Student: The target is a glutaredoxin from Gammaproteobacteria: MKKVTIYSTRICPYCVRAKNFFDKKEIPYEDIMVDQDPEQLQTMMEKSQRQSVPQIFIGDYHVGGFDDLIEHDMDGKLEDLLKD

The starting design is a 69-residue minibinder: SKVYLIAGSPYAKDEDGEPVRMALLPPEKHDRYYLFRDMKEGSFRIVPISKEEGERILKENKDYVEELQ

Computed backbone of the complex, before any changes:
């Protein structure tokens, strides 16, 4: 299963919702809190080309934010993205 | 690392006049704050702002600030 990475902050409710989504599906993820690590904030902006949280990656694929995650799920795309 | 959460402030409103949640990451290893602003579209936007602007926002919203560790 591909690695899920979530760039987040502790105070962002959309970040919490994204983590709860993966928790409910029992999909492990790496949580990178950018409010605790400014170098990771810079990495997130460079990789995603966005200046916002959350940013979600499945392997090298940039899913986007929480709304993008839900759209991918509703479109039935997540299972194939997670497949090795 | 210290984070200042601002919520429910009459001085922090969106274009519709509704309160906007914000958070400030103060300068520790850098010379600026990072402002995290609730865009209400499923994200917080991150804006680098000057030290002076960060201090001004904290002063303006002082009664609505929660400090998080």
């Amino acid at each position: 299963m591909k690695k899920v990475t979530i760039y987040s902050t502790r105070i962002c409710p959309y970040c919490v919702r994204a983590k709860n989504f993966f928790d409910k599906k029992e999909i492990p993820y790496e949580d990178i809190m950018v409010d605790q690590d400014p170098e990771q904030l810079q990495t997130m902006m460079e990789k995603s080309q966005r200046q916002s949280v959350p940013q979600i990656f499945i392997g090298d694929y940039h899913v986007g934010g929480f709304d993008d995650l839900i759209e991918h799920d509703m479109d039935g795309k997540l299972e194939d993205l997670l497949k090795d | 690392s210290k984070v200042y959460l601002i919520a429910g402030s009459p001085y922090a409103k969106d274009e519709d006049g509704e309160p906007v949640r914000m958070a400030l990451l103060p300068p520790e290893k850098h010379d600026r704050y990072y402002l995290f602003r609730d865009m209400k579209e499923g994200s917080f936007r991150i804006v680098p702002i000057s030290k002076e602007e960060g201090e001004r926002i904290l002063k303006e919203n002082k009664d609505y600030v929660e400090e998080l560790q």

How does it sit on the target?

Tutor: Every structure and outcome here is a computed prediction, with nothing measured experimentally. The binder's fourth strand pairs with a target loop, F44 and I46 making backbone hydrogen bonds to target V53 and Q51. On its third strand, F36 rests against target T9, V34 and V53, and Y34 against target L41. On its second, A23 meets target I11 and L25 meets target D35. Each step is compared with the best design so far, the template.

Student: Binder S1, in a loop, has a backbone hydrogen bond to target R10. Does the swap S1G leave affinity intact?

Tutor: Yes, predicted affinity is about the same, and the template stays. The variant's pose is too uncertain to say what glycine touches.

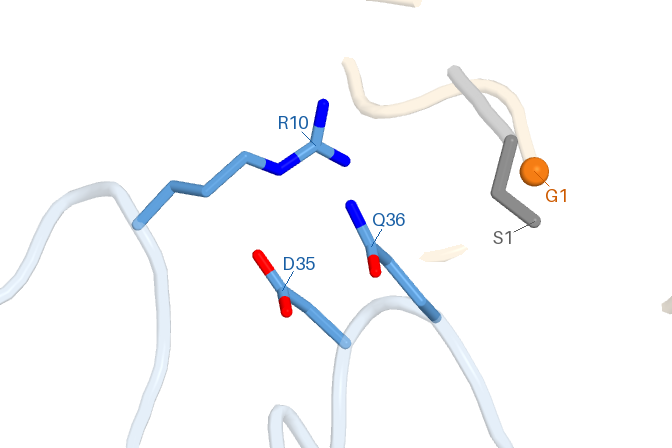
S1G near target R10, D35 and Q36, with the old side chain gray, the new one orange and target residues blue. Throughout, dashed lines are the polar contacts of just the one model drawn; only those that persist from model to model count as bonds in the text.

Student: At the binder's other end, Q69 also has a backbone hydrogen bond to target R10. What's the effect of Q69E?

Tutor: Neutral, as modelled, so Q69 stays. Glutamate only grazes target R10, suggesting that this terminal bond contributes little.

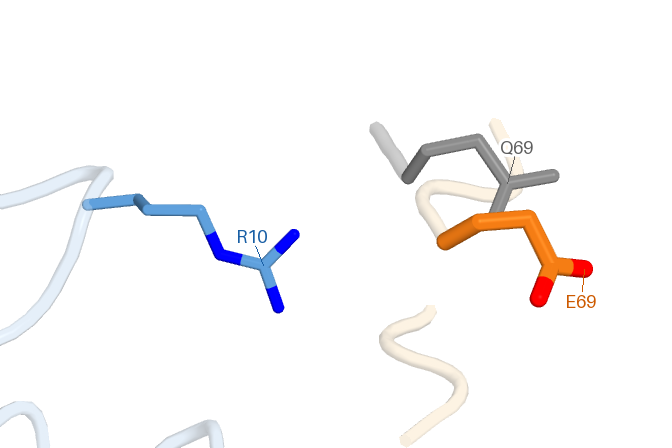
Q69E beside target R10.

Student: Binder A23, on the second strand, touches target I11. How does A23L change affinity?

Tutor: It is predicted to raise it greatly, and this becomes the template. Leucine reaches target T9 as well as I11, probably filling space that alanine leaves empty. Binder R21 and Y34 gain hydrogen bonds to the target's I11 backbone and Q42, respectively. Binder F36 trades target V53 for L41, while binder S1 and H30 lose contacts.

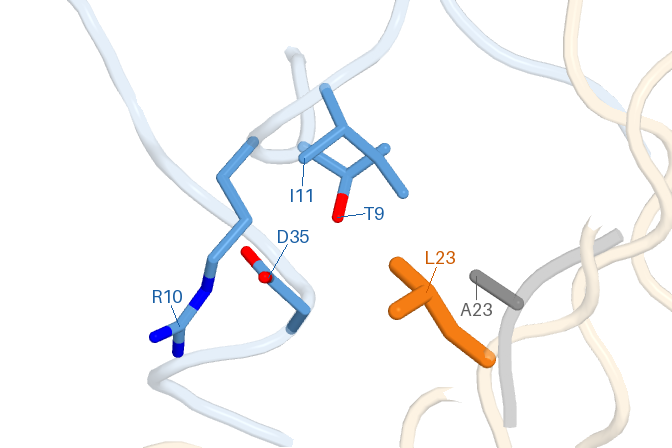
A23L among target T9, R10, I11 and D35.

Student: Further along that strand, P27 has no steady target contact. True or false: P27D makes a weaker binder.

Tutor: False, it is predicted to bind more strongly, and D27 joins the template. Aspartate lies against target P38 and hydrogen-bonds to target Q42, while binder L25 and F36 gain contact with target P38 and D35, respectively. Extending the interface along this target helix plausibly helps.

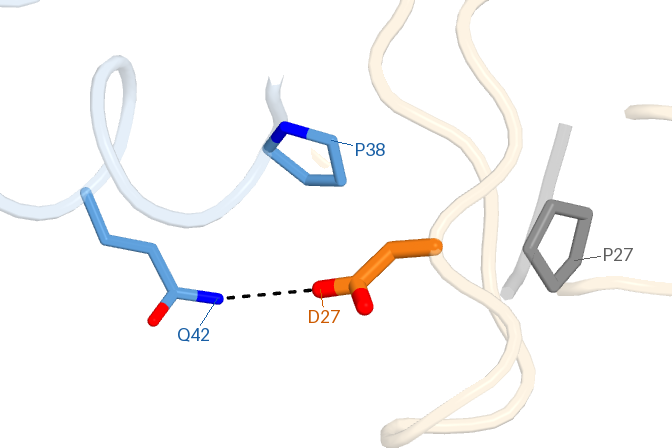
P27D beside target P38 and Q42.

Student: Binder F36, on the third strand, now touches target T9, V34, D35 and L41. Is F36Q enhancing, neutral or detrimental?

Tutor: Strongly detrimental in the prediction. No reliable pose emerges, but a flexible, polar amide is probably a poor replacement for a broad nonpolar ring.

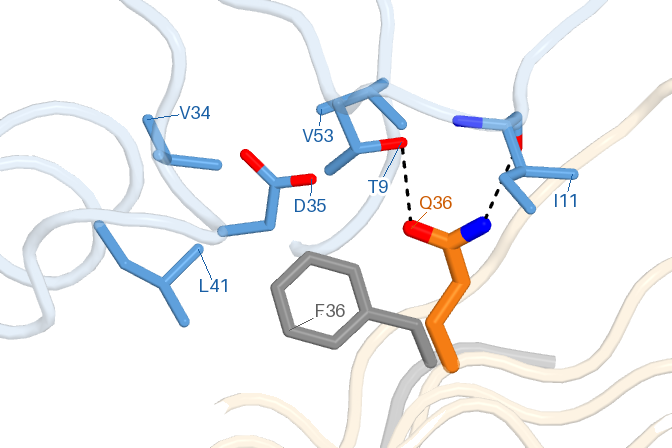
F36Q among target T9, I11, V34, D35, L41 and V53.

Student: Binder L25, on the second strand, lies against target D35 and P38. Does L25I leave affinity intact?

Tutor: No, predicted affinity drops. Isoleucine keeps target D35 but misses P38. Binder D27 also loses its bond to target Q42, and binder F36 its contact with target D35. Branching nearer the backbone seems to give the wrong shape.

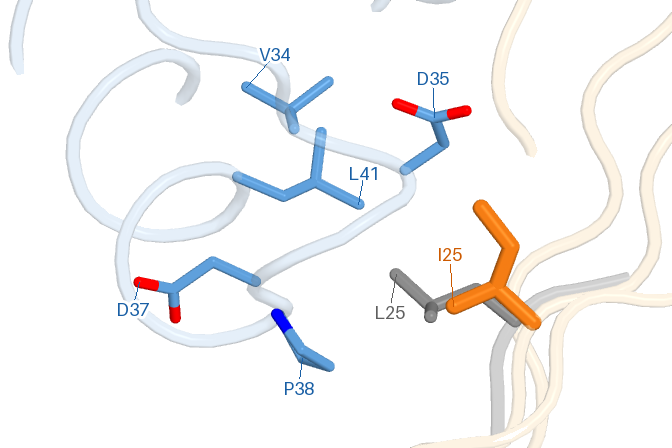
L25I near target V34, D35, D37, P38 and L41.

Student: Binder Y34, on the third strand, touches target P38, L41 and M45 and hydrogen-bonds to Q42. What's the effect of Y34A?

Tutor: Negative, by prediction. Alanine scarcely reaches target L41, and binder D27 loses its bond to target Q42 too. Tyrosine likely suits this helix by offering both a ring for packing and a hydroxyl for bonding.

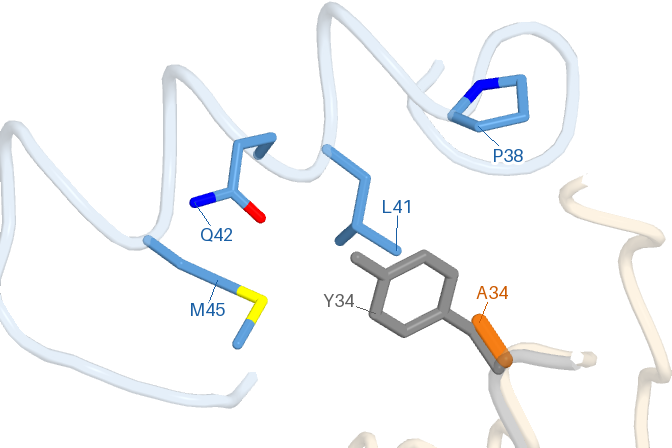
Y34A facing target P38, L41, Q42 and M45.

Student: Binder L5, on the first strand, only brushes target I11. How does L5I change affinity?

Tutor: It probably lowers it, going by the prediction. Isoleucine brushes the same residue, so the contacts don't explain the drop.

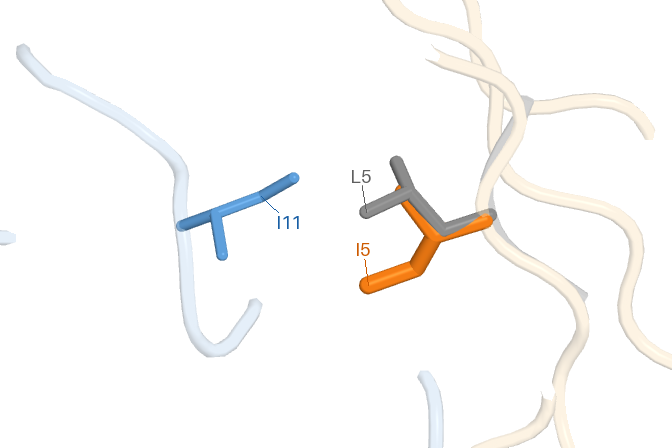
L5I near target I11.

Student: Binder S43, on the fourth strand, lightly touches target C12, Y14 and V53. True or false: S43F weakens binding.

Tutor: False; predicted binding barely shifts, and the template keeps serine. Phenylalanine settles against target S52, but a ring beside that small polar residue apparently adds little.

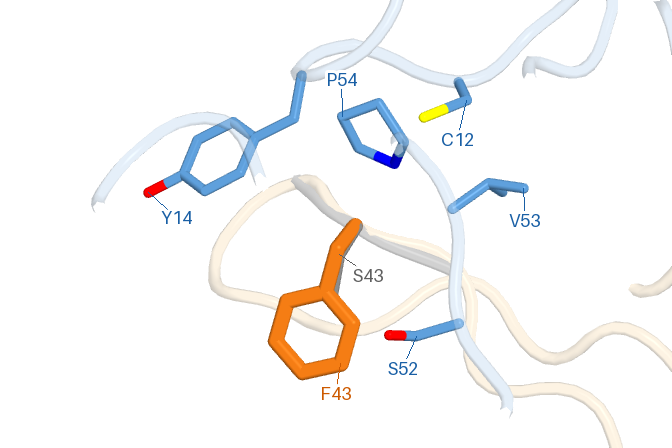
S43F near target C12, Y14, S52, V53 and P54.

Student: On the same strand, I46 contacts target L41, Q51 and S52, and pairs with the Q51 backbone. How would you classify I46T?

Tutor: Detrimental, as computed. Threonine keeps the pairing and target L41, and adds a hydrogen bond to the target's Q51 backbone. However, packing against target Q51 and S52 goes, as does binder D27's bond to target Q42. The added bond seems not to repay those losses.

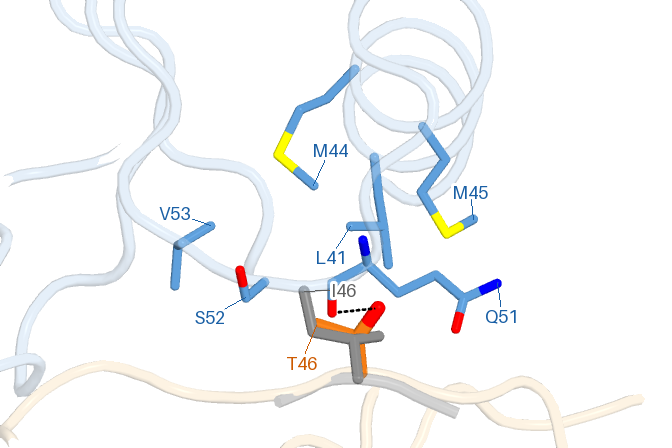
I46T among target L41, M44, M45, Q51, S52 and V53.

Student: Back to binder L25, against target D35 and P38. Does L25R leave affinity intact?

Tutor: No, predicted affinity falls sharply. Arginine hydrogen-bonds to the target's D35 backbone and still touches P38, but binder D27 loses target P38 and Q42. Target T9 also exchanges binder F36 for F44. The long, charged side chain may unsettle its neighbors.

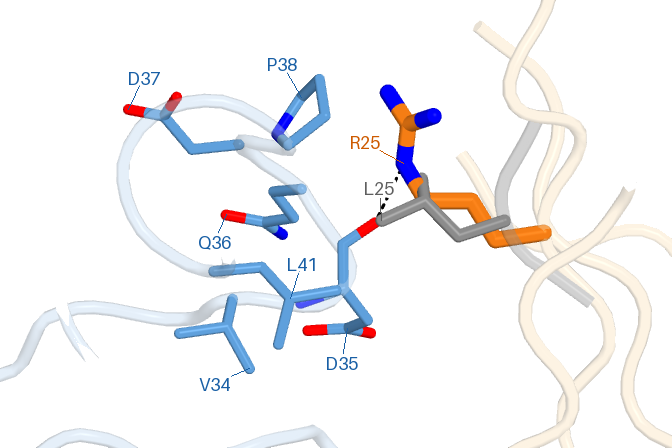
L25R near target V34, D35, Q36, D37, P38 and L41.

Student: Binder F36 covers target T9, V34, D35 and L41. What's the effect of F36E?

Tutor: Negative, by a large predicted margin. The pose is uncertain, so new contacts can't be assigned. Burying a negative charge among nonpolar groups near target D35 would likely be costly, though the glutamine step suggests that charge is not the whole problem.

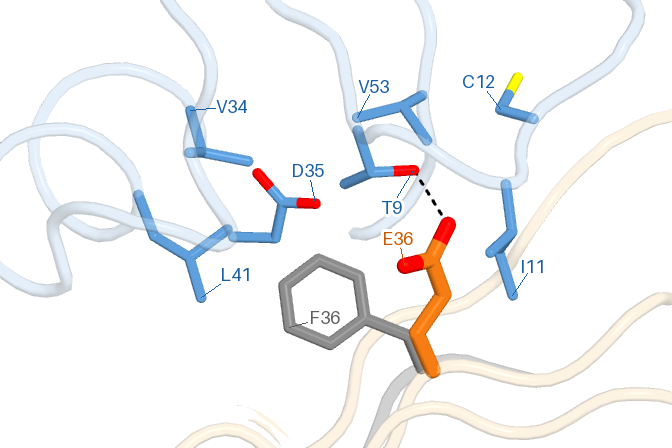
F36E among target T9, I11, C12, V34, D35, L41 and V53.

Student: Binder D27 touches target P38 and hydrogen-bonds to Q42. How does D27A change affinity?

Tutor: It is expected to lower it. Alanine keeps target P38 but cannot make the bond. Binder K29 loses its salt bridge to target E39, and binder Y34 its links to target Q42 and M45. Binder H30 picks up target P38, E39 and Q42, apparently without making up the difference.

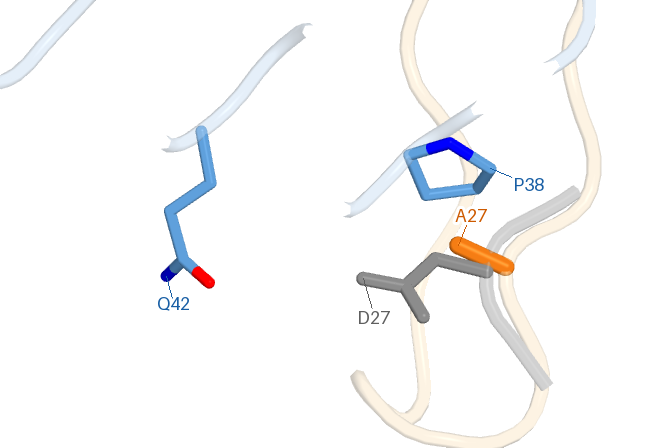
D27A beside target P38 and Q42.

Student: Binder E41, in a loop, rests on target Y14 and makes a backbone hydrogen bond to it. True or false: E41D weakens binding.

Tutor: False; modelled binding hardly moves, and E41 stays. Both contacts survive the shorter side chain, which may be why. Aspartate sits near the like charge of target D67, with no evident penalty.

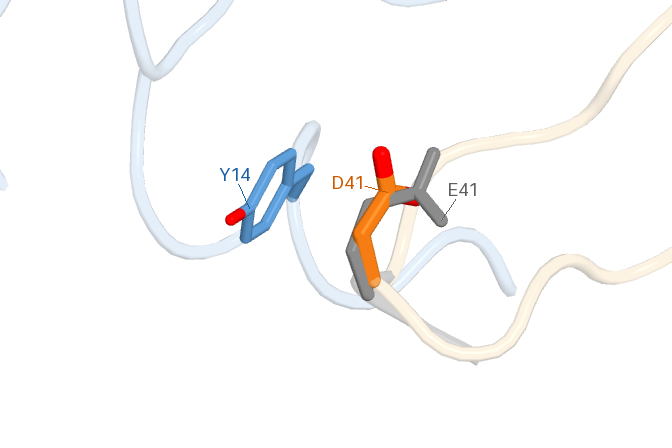
E41D beside target Y14.

Student: Consider an acid at binder L25, which touches target D35 and P38. Is L25E enhancing, neutral or detrimental?

Tutor: Detrimental, in the prediction. Glutamate lies against target D35, and the pose shifts, plausibly through charge repulsion. Binder V3, F36 and D38 gain contacts, but binder R21 loses its bond to target I11, binder L23 leaves target T9, and binder D27 leaves target P38.

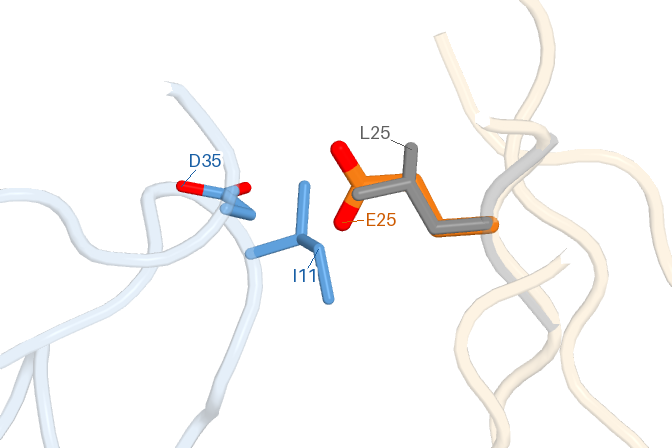
L25E near target I11 and D35, with the old binder laid onto the new pose.

Student: Binder F44, on the fourth strand, touches target I11 and C12 and pairs with the V53 backbone. Does F44Y leave affinity intact?

Tutor: No, computed affinity drops. Tyrosine keeps all those contacts, so they offer no explanation. Perhaps the extra hydroxyl is hard to accommodate.

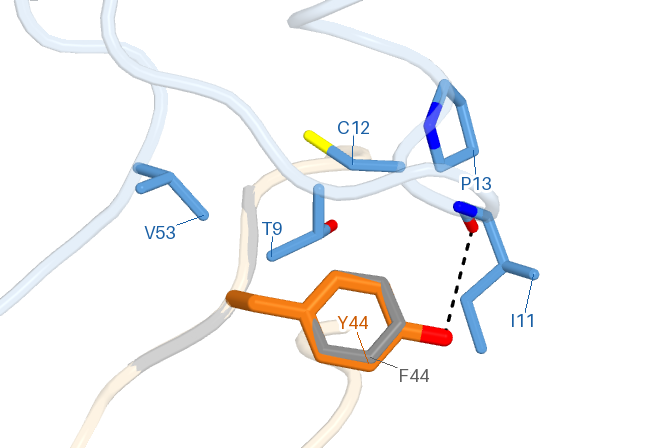
F44Y among target T9, I11, C12, P13 and V53.

Student: Binder I46 sits against target L41, Q51 and S52. What's the effect of I46N?

Tutor: Negative, as predicted. Like threonine, asparagine keeps target L41 and the backbone pairing, adds a bond to the target's Q51 backbone, and gives up the other packing. Binder R45 gains target Q51, but binder L23, D27 and Y34 lose contacts. Both swaps point to a preference for nonpolar bulk.

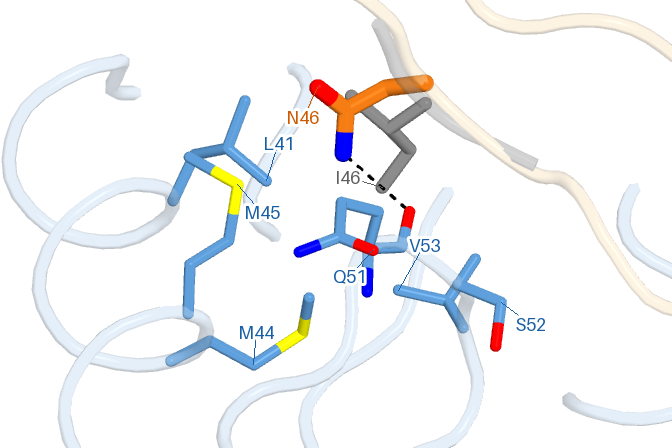
I46N among target L41, M44, M45, Q51, S52 and V53.

Student: Return to binder F44, whose ring meets target I11 and C12. How does F44M change affinity?

Tutor: It probably raises it, according to the prediction, and this becomes the template. Methionine keeps those contacts and the backbone pairing while also nestling against target T9 and V53. Its flexible, nonpolar chain may follow this surface better than a rigid ring.

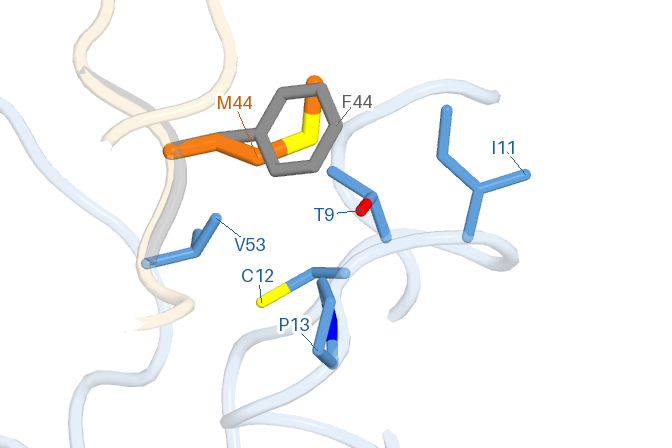
F44M among target T9, I11, C12, P13 and V53.

Student: Binder G8, in a loop, makes no lasting target contact. True or false: G8L weakens binding.

Tutor: False; predicted binding is about the same, so glycine stays. Leucine finds no steady contact either, presumably because it lies too far from the target.

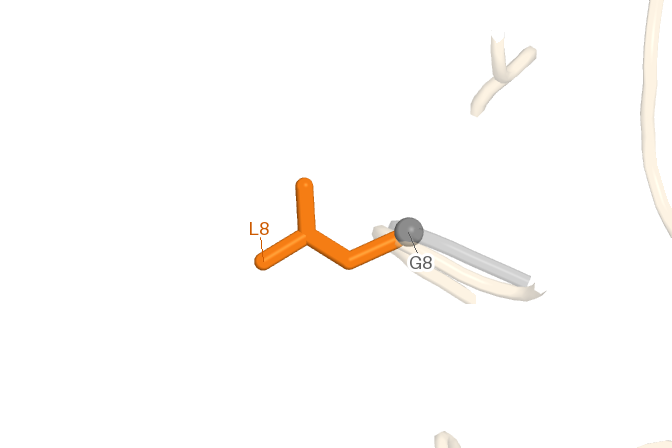
G8L, with no target residue close enough to be drawn.

Student: Which design comes out best overall?

Tutor: The one carrying A23L, P27D and F44M. It is predicted to bind far better than the start, with a confidently modelled interface: SKVYLIAGSPYAKDEDGEPVRMLLLPDEKHDRYYLFRDMKEGSMRIVPISKEEGERILKENKDYVEELQ

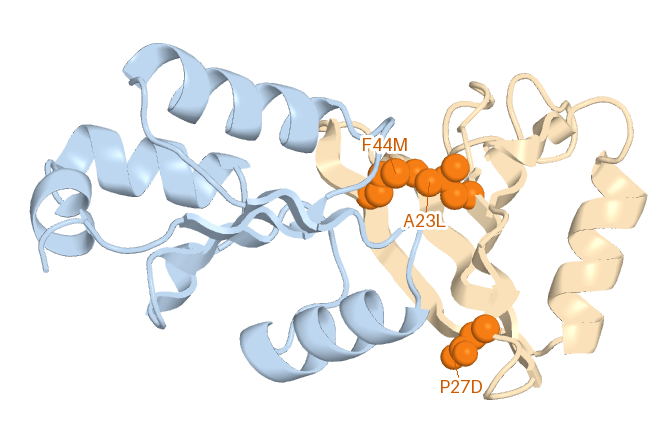
The final complex, with the target pale blue, the binder pale orange and the side chains changed by A23L, P27D and F44M as orange spheres.

Student: So what does this target want from a binder?

Tutor: The predictions favor a strand paired with the backbone of target Q51 and V53, supported by well-fitted nonpolar side chains. On the binder, that means leucine at 23 against target T9 and I11, flexible methionine at 44 against target T9, I11, C12 and V53, and isoleucine at 46 against target L41, Q51 and S52. They also favor phenylalanine at 36 over target V34 and L41, and leucine at 25 spanning target D35 and P38.

Along the target helix, they favor packing mixed with polar contacts: binder Y34 bonds to target Q42, and binder K29 pairs with target E39. Aspartate at binder 27 beats proline and alanine, although its own bond to target Q42 is absent from the final model, so that bond may not be the whole reason.

They disfavor polar replacements at binder 36 and 46, either charge or early branching at 25, trimming 34 to alanine, tyrosine at 44 and, for unclear reasons, isoleucine at 5. The swaps at the binder's ends and at 8, 41 and 43 make little predicted difference. Where a swap gains a hydrogen bond but gives up packing, the predictions favor keeping the packing.